# Nanobody design against a Myxococcales Mov34/MPN/PAD-1 family protein

Target, a Mov34/MPN/PAD-1 family protein from Myxococcales (possibly a single domain): MEVAEAAVVVDQDDQPTYWHLPKGRTAASIPDSRDLWMVLWSGRERLAGVAHTHPAGVTQPSSTDLVTFEACEDGLGRRLRWWIVTPTEVMLCTHDETDPRGYRCHPDPTPHAWVEPLRRHSWPPKDPPCATHD

Starting nanobody, numbered sequentially along the chain: QVQLVESGGGSVQAGGSLRLSCAASGVTSSINSMGWFRQAPGKQREFVAAISSRRGSTYYADSVKGRFTITRDNAKNTMYLQMDSLKPEDTAVYYCNALRQRTLDDVDDYWGQGTQVTVSS

Folding the sequences together gives this model.
Amino acid sequence: MEVAEAAVVVDQDDQPTYWHLPKGRTAASIPDSRDLWMVLWSGRERLAGVAHTHPAGVTQPSSTDLVTFEACEDGLGRRLRWWIVTPTEVMLCTHDETDPRGYRCHPDPTPHAWVEPLRRHSWPPKDPPCATHD
Amino acid sequence: QVQLVESGGGSVQAGGSLRLSCAASGVTSSINSMGWFRQAPGKQREFVAAISSRRGSTYYADSVKGRFTITRDNAKNTMYLQMDSLKPEDTAVYYCNALRQRTLDDVDDYWGQGTQVTVSS
């Protein structure tokens, strides 16, 4: 029941197509995997983007996130949407060559159905009956 | 429009080598990525290798790393796949692929006709 980063692949119909919940994820990091890359490659024409959580509430991408965004886009040959999901906010990051970081991020008001499920994978309920004395 | 023509397929004994070529023509300036996919009988098409348009970075499926090498000759608009240490499991139709993206929502794939590679024991 630990807080950890979670990710989900999203298609052009705004549907979650793959939940990326590898072993070894932490509150500050999420490993890639062979399965994630196979999903991205096989579906690259229909990708909308990838969302991942920042459990600590940071709304901006980390330096590691920026490296990942660029490497992924370079490999796939696609610019993608990159959502950052905090406990209270959803940010959409997209490539912007005029930005010194290469990506510009803004609040995304769209009511994506995958946001709350993604949050639950990152902040699971911590109140099991036997832990709370009924 | 982009047209892709593969060549270089054929039959070879296990342990042998082949070199595939993919010549691109048409409006090629907007291609973001080129690569190779393959499909064996009864299986889904799978990623083999790609080379990025911007940095020339190369990407490989785990099953071919260390045996296959993708390169590109920008002057000829031609991509190559050098396949060494071939195994019977590499038997498939190999497809050249290019991807063009106009907007985040407007993406086109382009595919060649495919070239057969057959690796016998």
């Amino acid at each position: 029941m630990e807080v950890a980063e979670a990710a989900v692949v999203v298609d052009q119909d705004d549907q979650p197509t793959y939940w990326h919940l590898p072993k070894g994820r932490t509150a500050a990091s999420i490993p890639d995997s062979r399965d994630l890359w196979m999903v991205l490659w096989s579906g690259r024409e229909r990708l909308a983007g990838v969302a991942h959580t920042h459990p600590a509430g940071v709304t901006q991408p980390s330096s590691t996130d920026l490296v990942t965004f660029e490497a992924c886009e370079d490999g796939l040959g696609r610019r993608l949407r990159w959502w950052i999901v905090t406990p209270t906010e959803v940010m959409l990051c997209t490539h912007d060559e005029t930005d010194p970081r290469g990506y510009r991020c803004h609040p995304d008001p769209t009511p994506h159905a995958w946001v709350e499920p993604l949050r639950r994978h990152s902040w699971p309920p911590k109140d099991p009956p036997c832990a709370t004395h009924d | 429009q982009v047209q892709l023509v593969e060549s270089g397929g054929g039959s070879v004994q296990a342990g042998g080598s082949l070199r595939l070529s993919c010549a691109a023509s048409g409006v090629t300036s907007s291609i973001n990525s080129m690569g190779w996919f393959r499909q064996a009988p009864g299986k889904q098409r799978e990623f083999v290798a790609a080379i990025s348009s911007r940095r020339g970075s190369t990407y490989y499926a785990d099953s071919v790393k260390g045996r296959f090498t993708i390169t590109r000759d920008n002057a000829k608009n031609t991509m190559y796949l050098q396949m060494d240490s071939l195994k019977p499991e590499d038997t498939a139709v190999y497809y050249c692929n290019a991807l063009r993206q106009r907007t985040l929502d407007d993406v086109d794939d382009y595919w060649g006709q495919g070239t057969q590679v057959t690796v016998s024991s």

All structures and binding effects described here are computed predictions, not measurements.

## Round 1: N32E + L99Y

Against the starting nanobody, our initial reference, N32E + L99Y is predicted to be very harmful. In the reference, N32 in CDR1 rests against target G77, and L99 in CDR3 lies against target R44 and R78. The variant cannot be placed reliably, so its contacts are unknown. Either the new charge or the larger, hydroxyl-bearing ring could be responsible. Both are dropped.

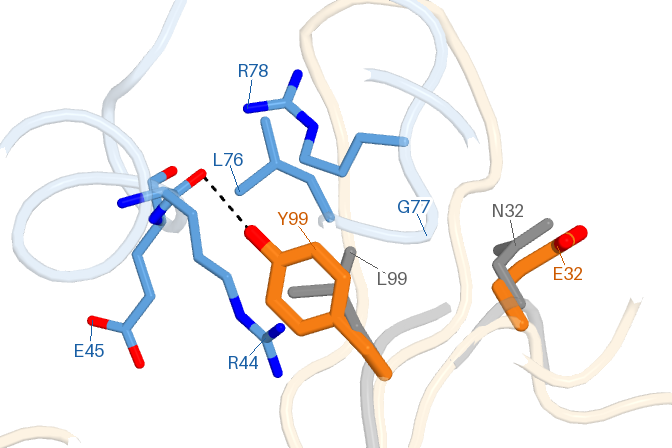
N32E and L99Y near target R44, G77 and R78, with old side chains gray, new ones orange and target residues blue. In every panel, a dashed line is a polar contact in that particular model; the text follows the consensus of the predictions, so the two can differ.

## Round 2: S33T + S52Y

S33T + S52Y is also predicted to be very harmful, and the reference stands. Its S33 in CDR1 hydrogen-bonds to target R44, and S52 in CDR2 to target D74. No dependable complex emerges for the variant. Tyrosine may be too bulky for a serine's place, but its effect cannot be separated from threonine's.

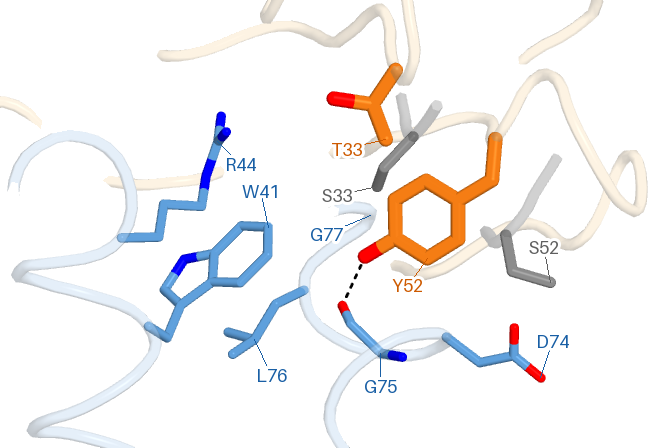
S33T and S52Y with target W41, R44 and D74 to G77.

## Round 3: L104Y

On its own, L104Y in CDR3 is predicted to be harmful. The leucine lies along target R79, L80 and R81, while its backbone hydrogen-bonds to target Q12 and R78. Tyrosine keeps all this, reaches target T94 and bonds to the backbone of H95. Elsewhere, binder S33 and Y59 gain contacts, while V107 loses touch with target E45. The mostly richer contacts do not explain the setback. Leucine stays.

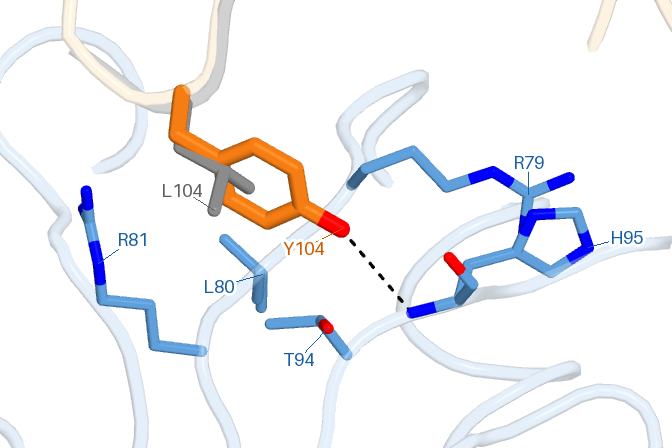
L104Y with target R79, L80, R81, T94 and H95.

## Round 4: S53M + R54S

The CDR2 pair S53M + R54S is predicted to be harmful. Neither serine nor methionine at 53 makes lasting contact, and both arginine and serine at 54 only graze target D74, so the contacts offer no explanation. Losing a positive charge near that aspartate might matter. The reference is unchanged.

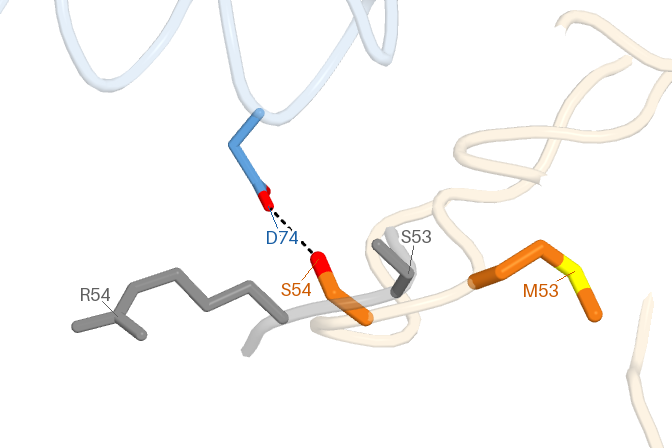
S53M and R54S with target D74.

## Round 5: S33T + Y59D

A strongly harmful effect is predicted for S33T + Y59D, which is discarded. In the reference, Y59 in CDR2 sits against target W41, D74 and G75, hydrogen-bonding to D74 and the G75 backbone. The variant has no trustworthy placement. Aspartate removes the ring and could repel D74, though S33T may also disturb the bond to target R44.

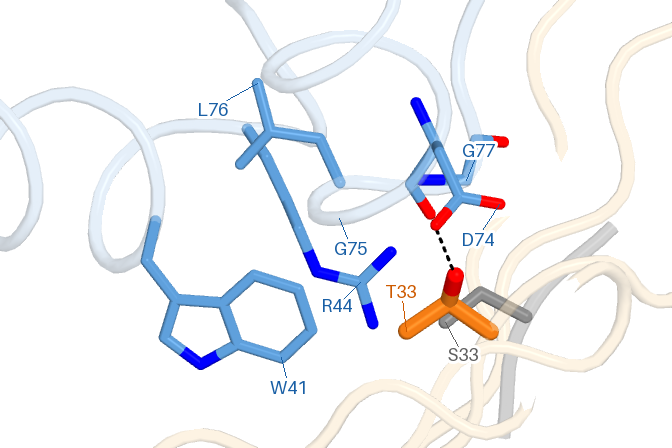
S33T with target W41, R44 and D74 to G77.

## Round 6: Q101W + D105M

Together, Q101W + D105M in CDR3 are predicted to be very harmful. Q101 lies against target R78 and R79 and bonds to the R79 backbone, while D105 forms a salt bridge with target R81. The variant's binding mode is unresolved. Greasy replacements probably suit this arginine-rich stretch poorly, and methionine cannot form the salt bridge. Neither is kept.

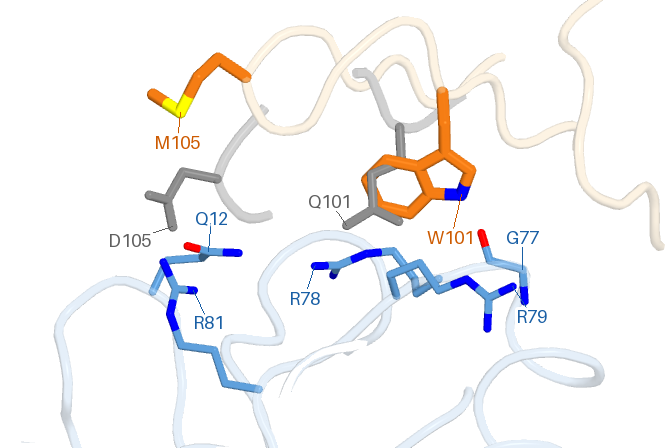
Q101W and D105M, laid onto the earlier design's pose, with target Q12, G77, R78, R79 and R81.

## Round 7: S52N + L99F

S52N + L99F is predicted to be helpful and becomes the reference. N52 keeps serine's contacts with target D74 and adds a hydrogen bond to its backbone. F99 lies against target R44 and R78 as leucine did, and its flat ring may suit arginines better. Salt bridges appear from binder R55 to target D74 and from binder D109 to target R44, although R55 also nears the positive target R79. Binder S33 loses its bond to R44, L104 its bond to Q12, and V107 its contact with R78. Neither mutation can take sole credit.

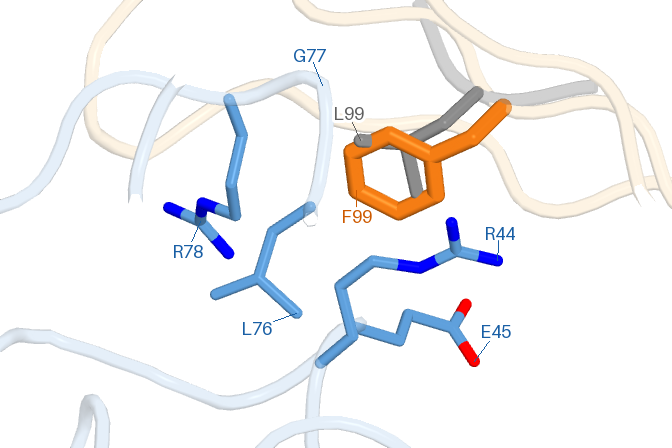
L99F with target R44, E45, L76, G77 and R78.

## Round 8: N32T + N52S

N32T + N52S, which restores the serine at 52, is predicted to be helpful too. T32 still rests on target G77 and now hydrogen-bonds to its backbone. S52 gives up the bond to the target D74 backbone but holds the side chain. Binder R54 gains salt bridges with target E70 and D74, and binder R55 no longer crowds target R79. The earlier gain evidently does not need N52. This design, carrying T32 and F99, is the new reference.

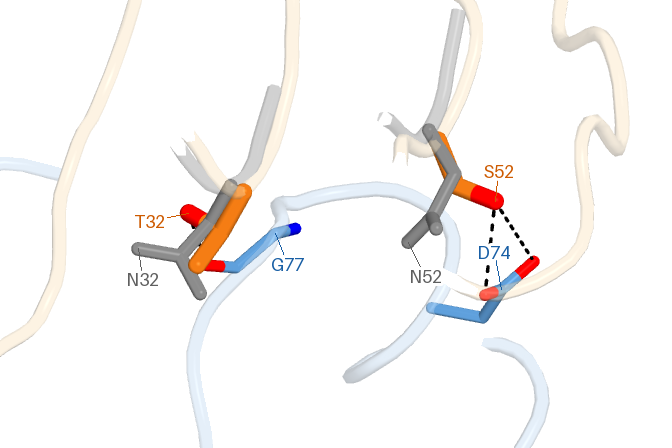
N32T and N52S with target D74 and G77.

## Round 9: F99L + V107A

For F99L + V107A in CDR3, the predicted effect is very harmful. Leucine touches the same target residues as phenylalanine: R44, G77 and R78. Shortening V107 trades contact with target E45 for R78, and binder D108 comes close to the like-charged E45. Smaller side chains may fill this region less well, and repulsion may add to the cost. The reference holds.

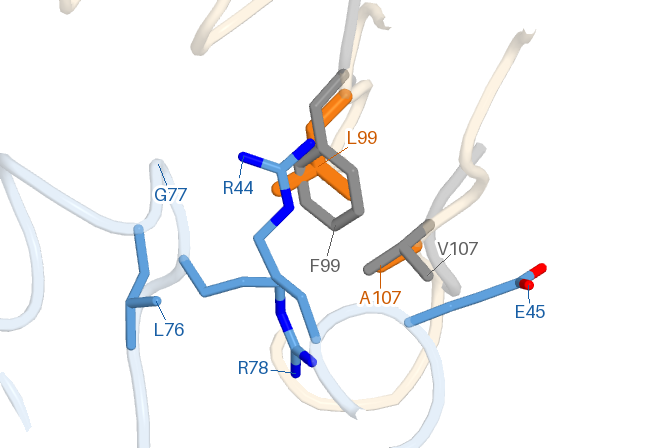
F99L and V107A with target R44, E45, L76, G77 and R78.

## Round 10: S33H + D109T

S33H + D109T is predicted to be strongly harmful and is set aside. Where S33 only brushes the target, histidine presses against target W41 and G77 and bonds to the G75 backbone. In CDR3, T109 hydrogen-bonds to target E45, relieving aspartate's repulsion there but forfeiting the salt bridge with target R44. Binder R54 gains contact with target R79, while framework A50 loses W41. The lost bridge or crowding by histidine may outweigh the gains.

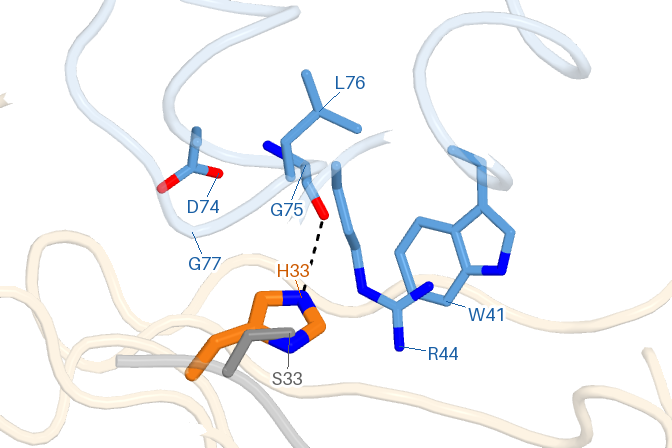
S33H with target W41, R44 and D74 to G77.

## Round 11: S52R + D109L

The combination S52R + D109L is predicted to be very harmful, leaving the reference in place. It replaces the serine bonded to target D74 and the aspartate paired with target R44, and yields no reliable complex. Arginine complements D74 in charge but may be too long here, and leucine cannot pair with R44.

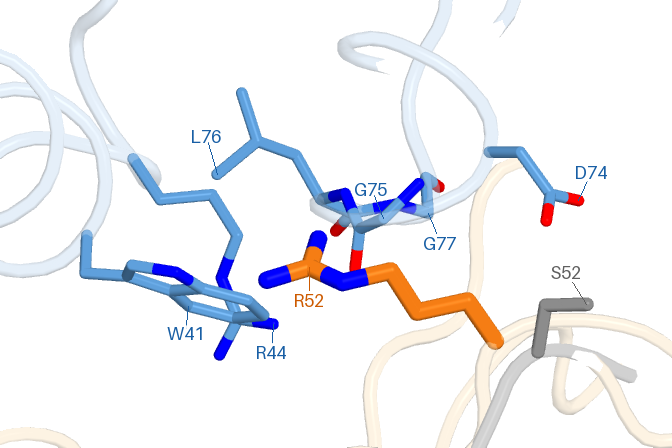
S52R, laid onto the earlier design's pose, with target W41, R44 and D74 to G77.

## Round 12: S52N + L104W

With S52N + L104W, the prediction is again very harmful, and the variant's contacts cannot be read with confidence. In the reference, S52 binds target D74 and L104 lies along target R79 to R81. Asparagine was accommodated in round 7, so suspicion falls on tryptophan's bulk, though this round does not isolate it. Both are dropped.

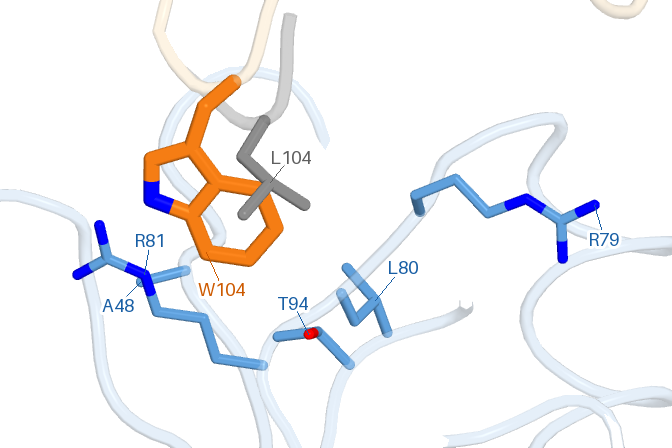
L104W with target A48, R79, L80, R81 and T94.

## Round 13: F99S + D109G

F99S + D109G is predicted to be severely harmful. S99 hydrogen-bonds to target R44 but loses the ring's contact with R44, G77 and R78. G109 gives up the R44 salt bridge and hardly reaches target E45. Binder Y59 also lets go of target D74. New contacts from binder S33 and F47 apparently cannot compensate, and the reference stays.

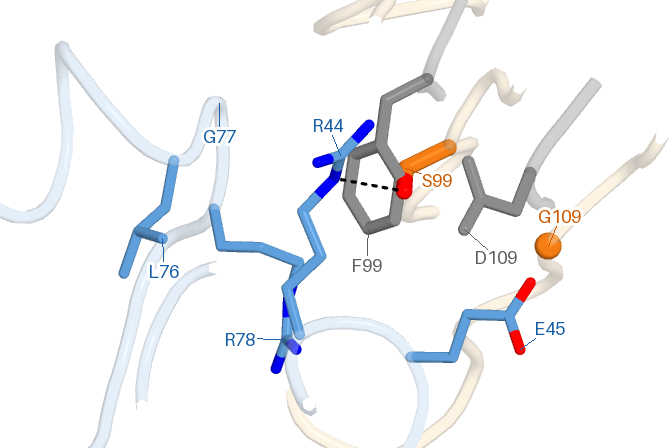
F99S and D109G with target R44, E45, L76, G77 and R78.

## Round 14: R55S

The single CDR2 mutation R55S is predicted to be helpful. Arginine forms a salt bridge with target E70 and leans on D74, whereas serine hydrogen-bonds to D74. Binder S57 loses its own bond to D74, and V107 regains contact with target R78. With binder R54 already pairing with both acids, a second arginine may be redundant. S55 joins the reference.

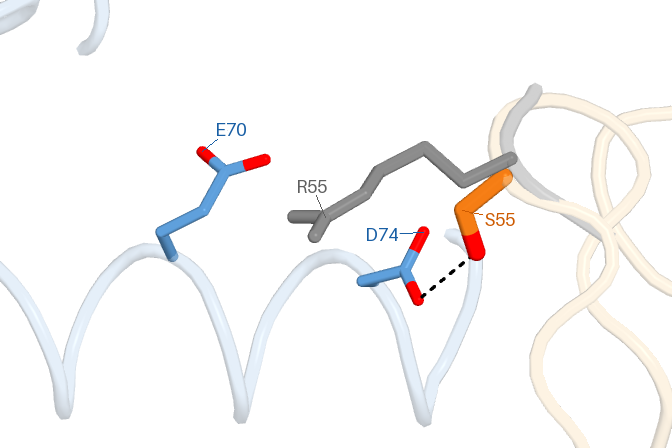
R55S with target E70 and D74.

## Round 15: F99E + D109Q

A very harmful outcome is predicted for F99E + D109Q. E99 forms salt bridges with target R44 and R78, while Q109 rests against target E45 without aspartate's bridge to R44. Binder S33, F47 and S52 gain contacts, but R54 loses its bridge to target E70 and L104 its backbone bond to target R78. Charge pairing at 99 apparently does not make up for the lost ring and these other losses. Neither mutation is kept.

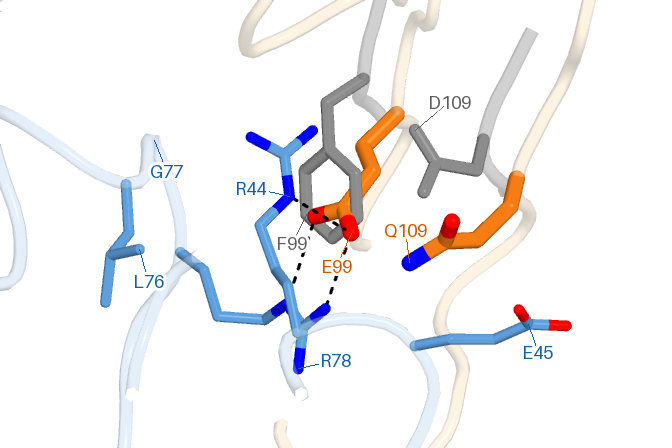
F99E and D109Q with target R44, E45, L76, G77 and R78.

## Round 16: S57T + L104S

S57T + L104S is predicted to be highly harmful, with no credible bound arrangement. In the reference, S57 in CDR2 only skims target D74, whereas L104 covers target R79 to R81. Losing leucine's nonpolar surface seems the likelier cause, though threonine cannot be excluded. The reference is retained.

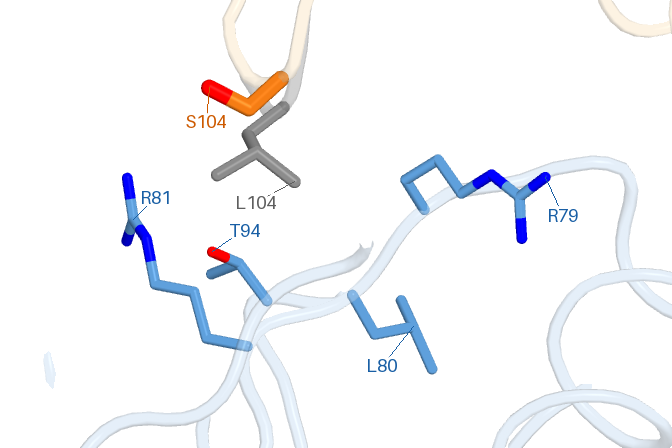
L104S with target R79, L80, R81 and T94.

## Round 17: R54M

Alone, R54M is predicted to be harmful. Methionine rests on target G77 and escapes arginine's repulsion from target R79, but loses the salt bridges to E70 and D74. Binder V107 also leaves target R78. The positive charge seems worth its cost, consistent with round 4, and R54 stays.

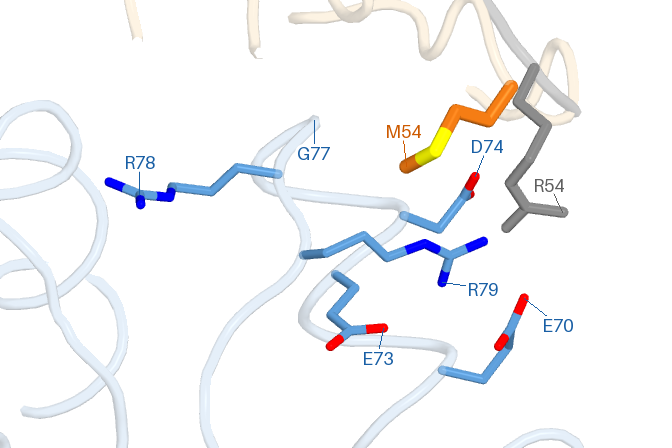
R54M with target E70, E73, D74, G77, R78 and R79.

## The best design

The round 14 design, N32T + R55S + L99F relative to the start, is the best overall. It is predicted to bind far better than the starting nanobody, with a confidently modelled interface.

Final sequence: QVQLVESGGGSVQAGGSLRLSCAASGVTSSITSMGWFRQAPGKQREFVAAISSRSGSTYYADSVKGRFTITRDNAKNTMYLQMDSLKPEDTAVYYCNAFRQRTLDDVDDYWGQGTQVTVSS

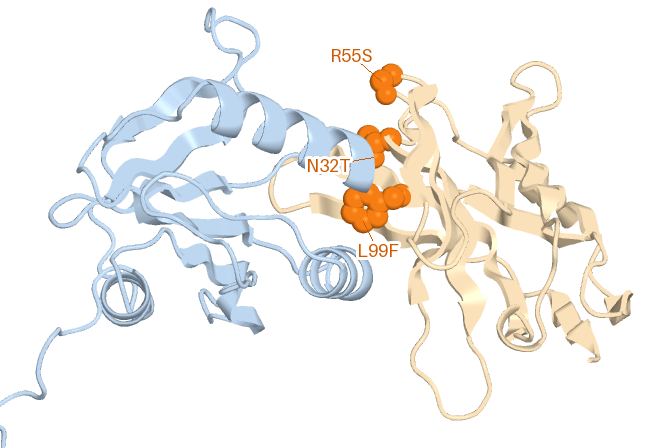
The final complex, with the target pale blue, the binder pale orange and side chains that differ from the start as orange spheres.

## What this target wants

Around the target's helical E70 and D74, the predictions favor a positive charge at binder position 54, small hydrogen-bonding serines at 52 and 55, and tyrosine at 59. Framework F37, F47 and A50 give target W41 a nonpolar surface, and T32 bonds to the backbone of target G77.

Along the target's arginines, they favor a mixture of nonpolar and polar CDR3 side chains. Phenylalanine at 99 lies against target R44 and R78, and a medium-sized leucine at 104 against R79 to R81. Binder N97 and Q101 supply hydrogen bonds, V107 touches target E45 and R78, and D105 and D109 pair with target R81 and R44 respectively.

Single mutations argue for serine over arginine at 55, and against tyrosine at 104 or methionine at 54. More tentatively, since the evidence comes from pairs, the predictions advise against bulk at 33 and 52, an acid at 59, replacing F99, Q101 or L104, and removing either aspartate. Extra contacts alone do not ensure better predicted binding.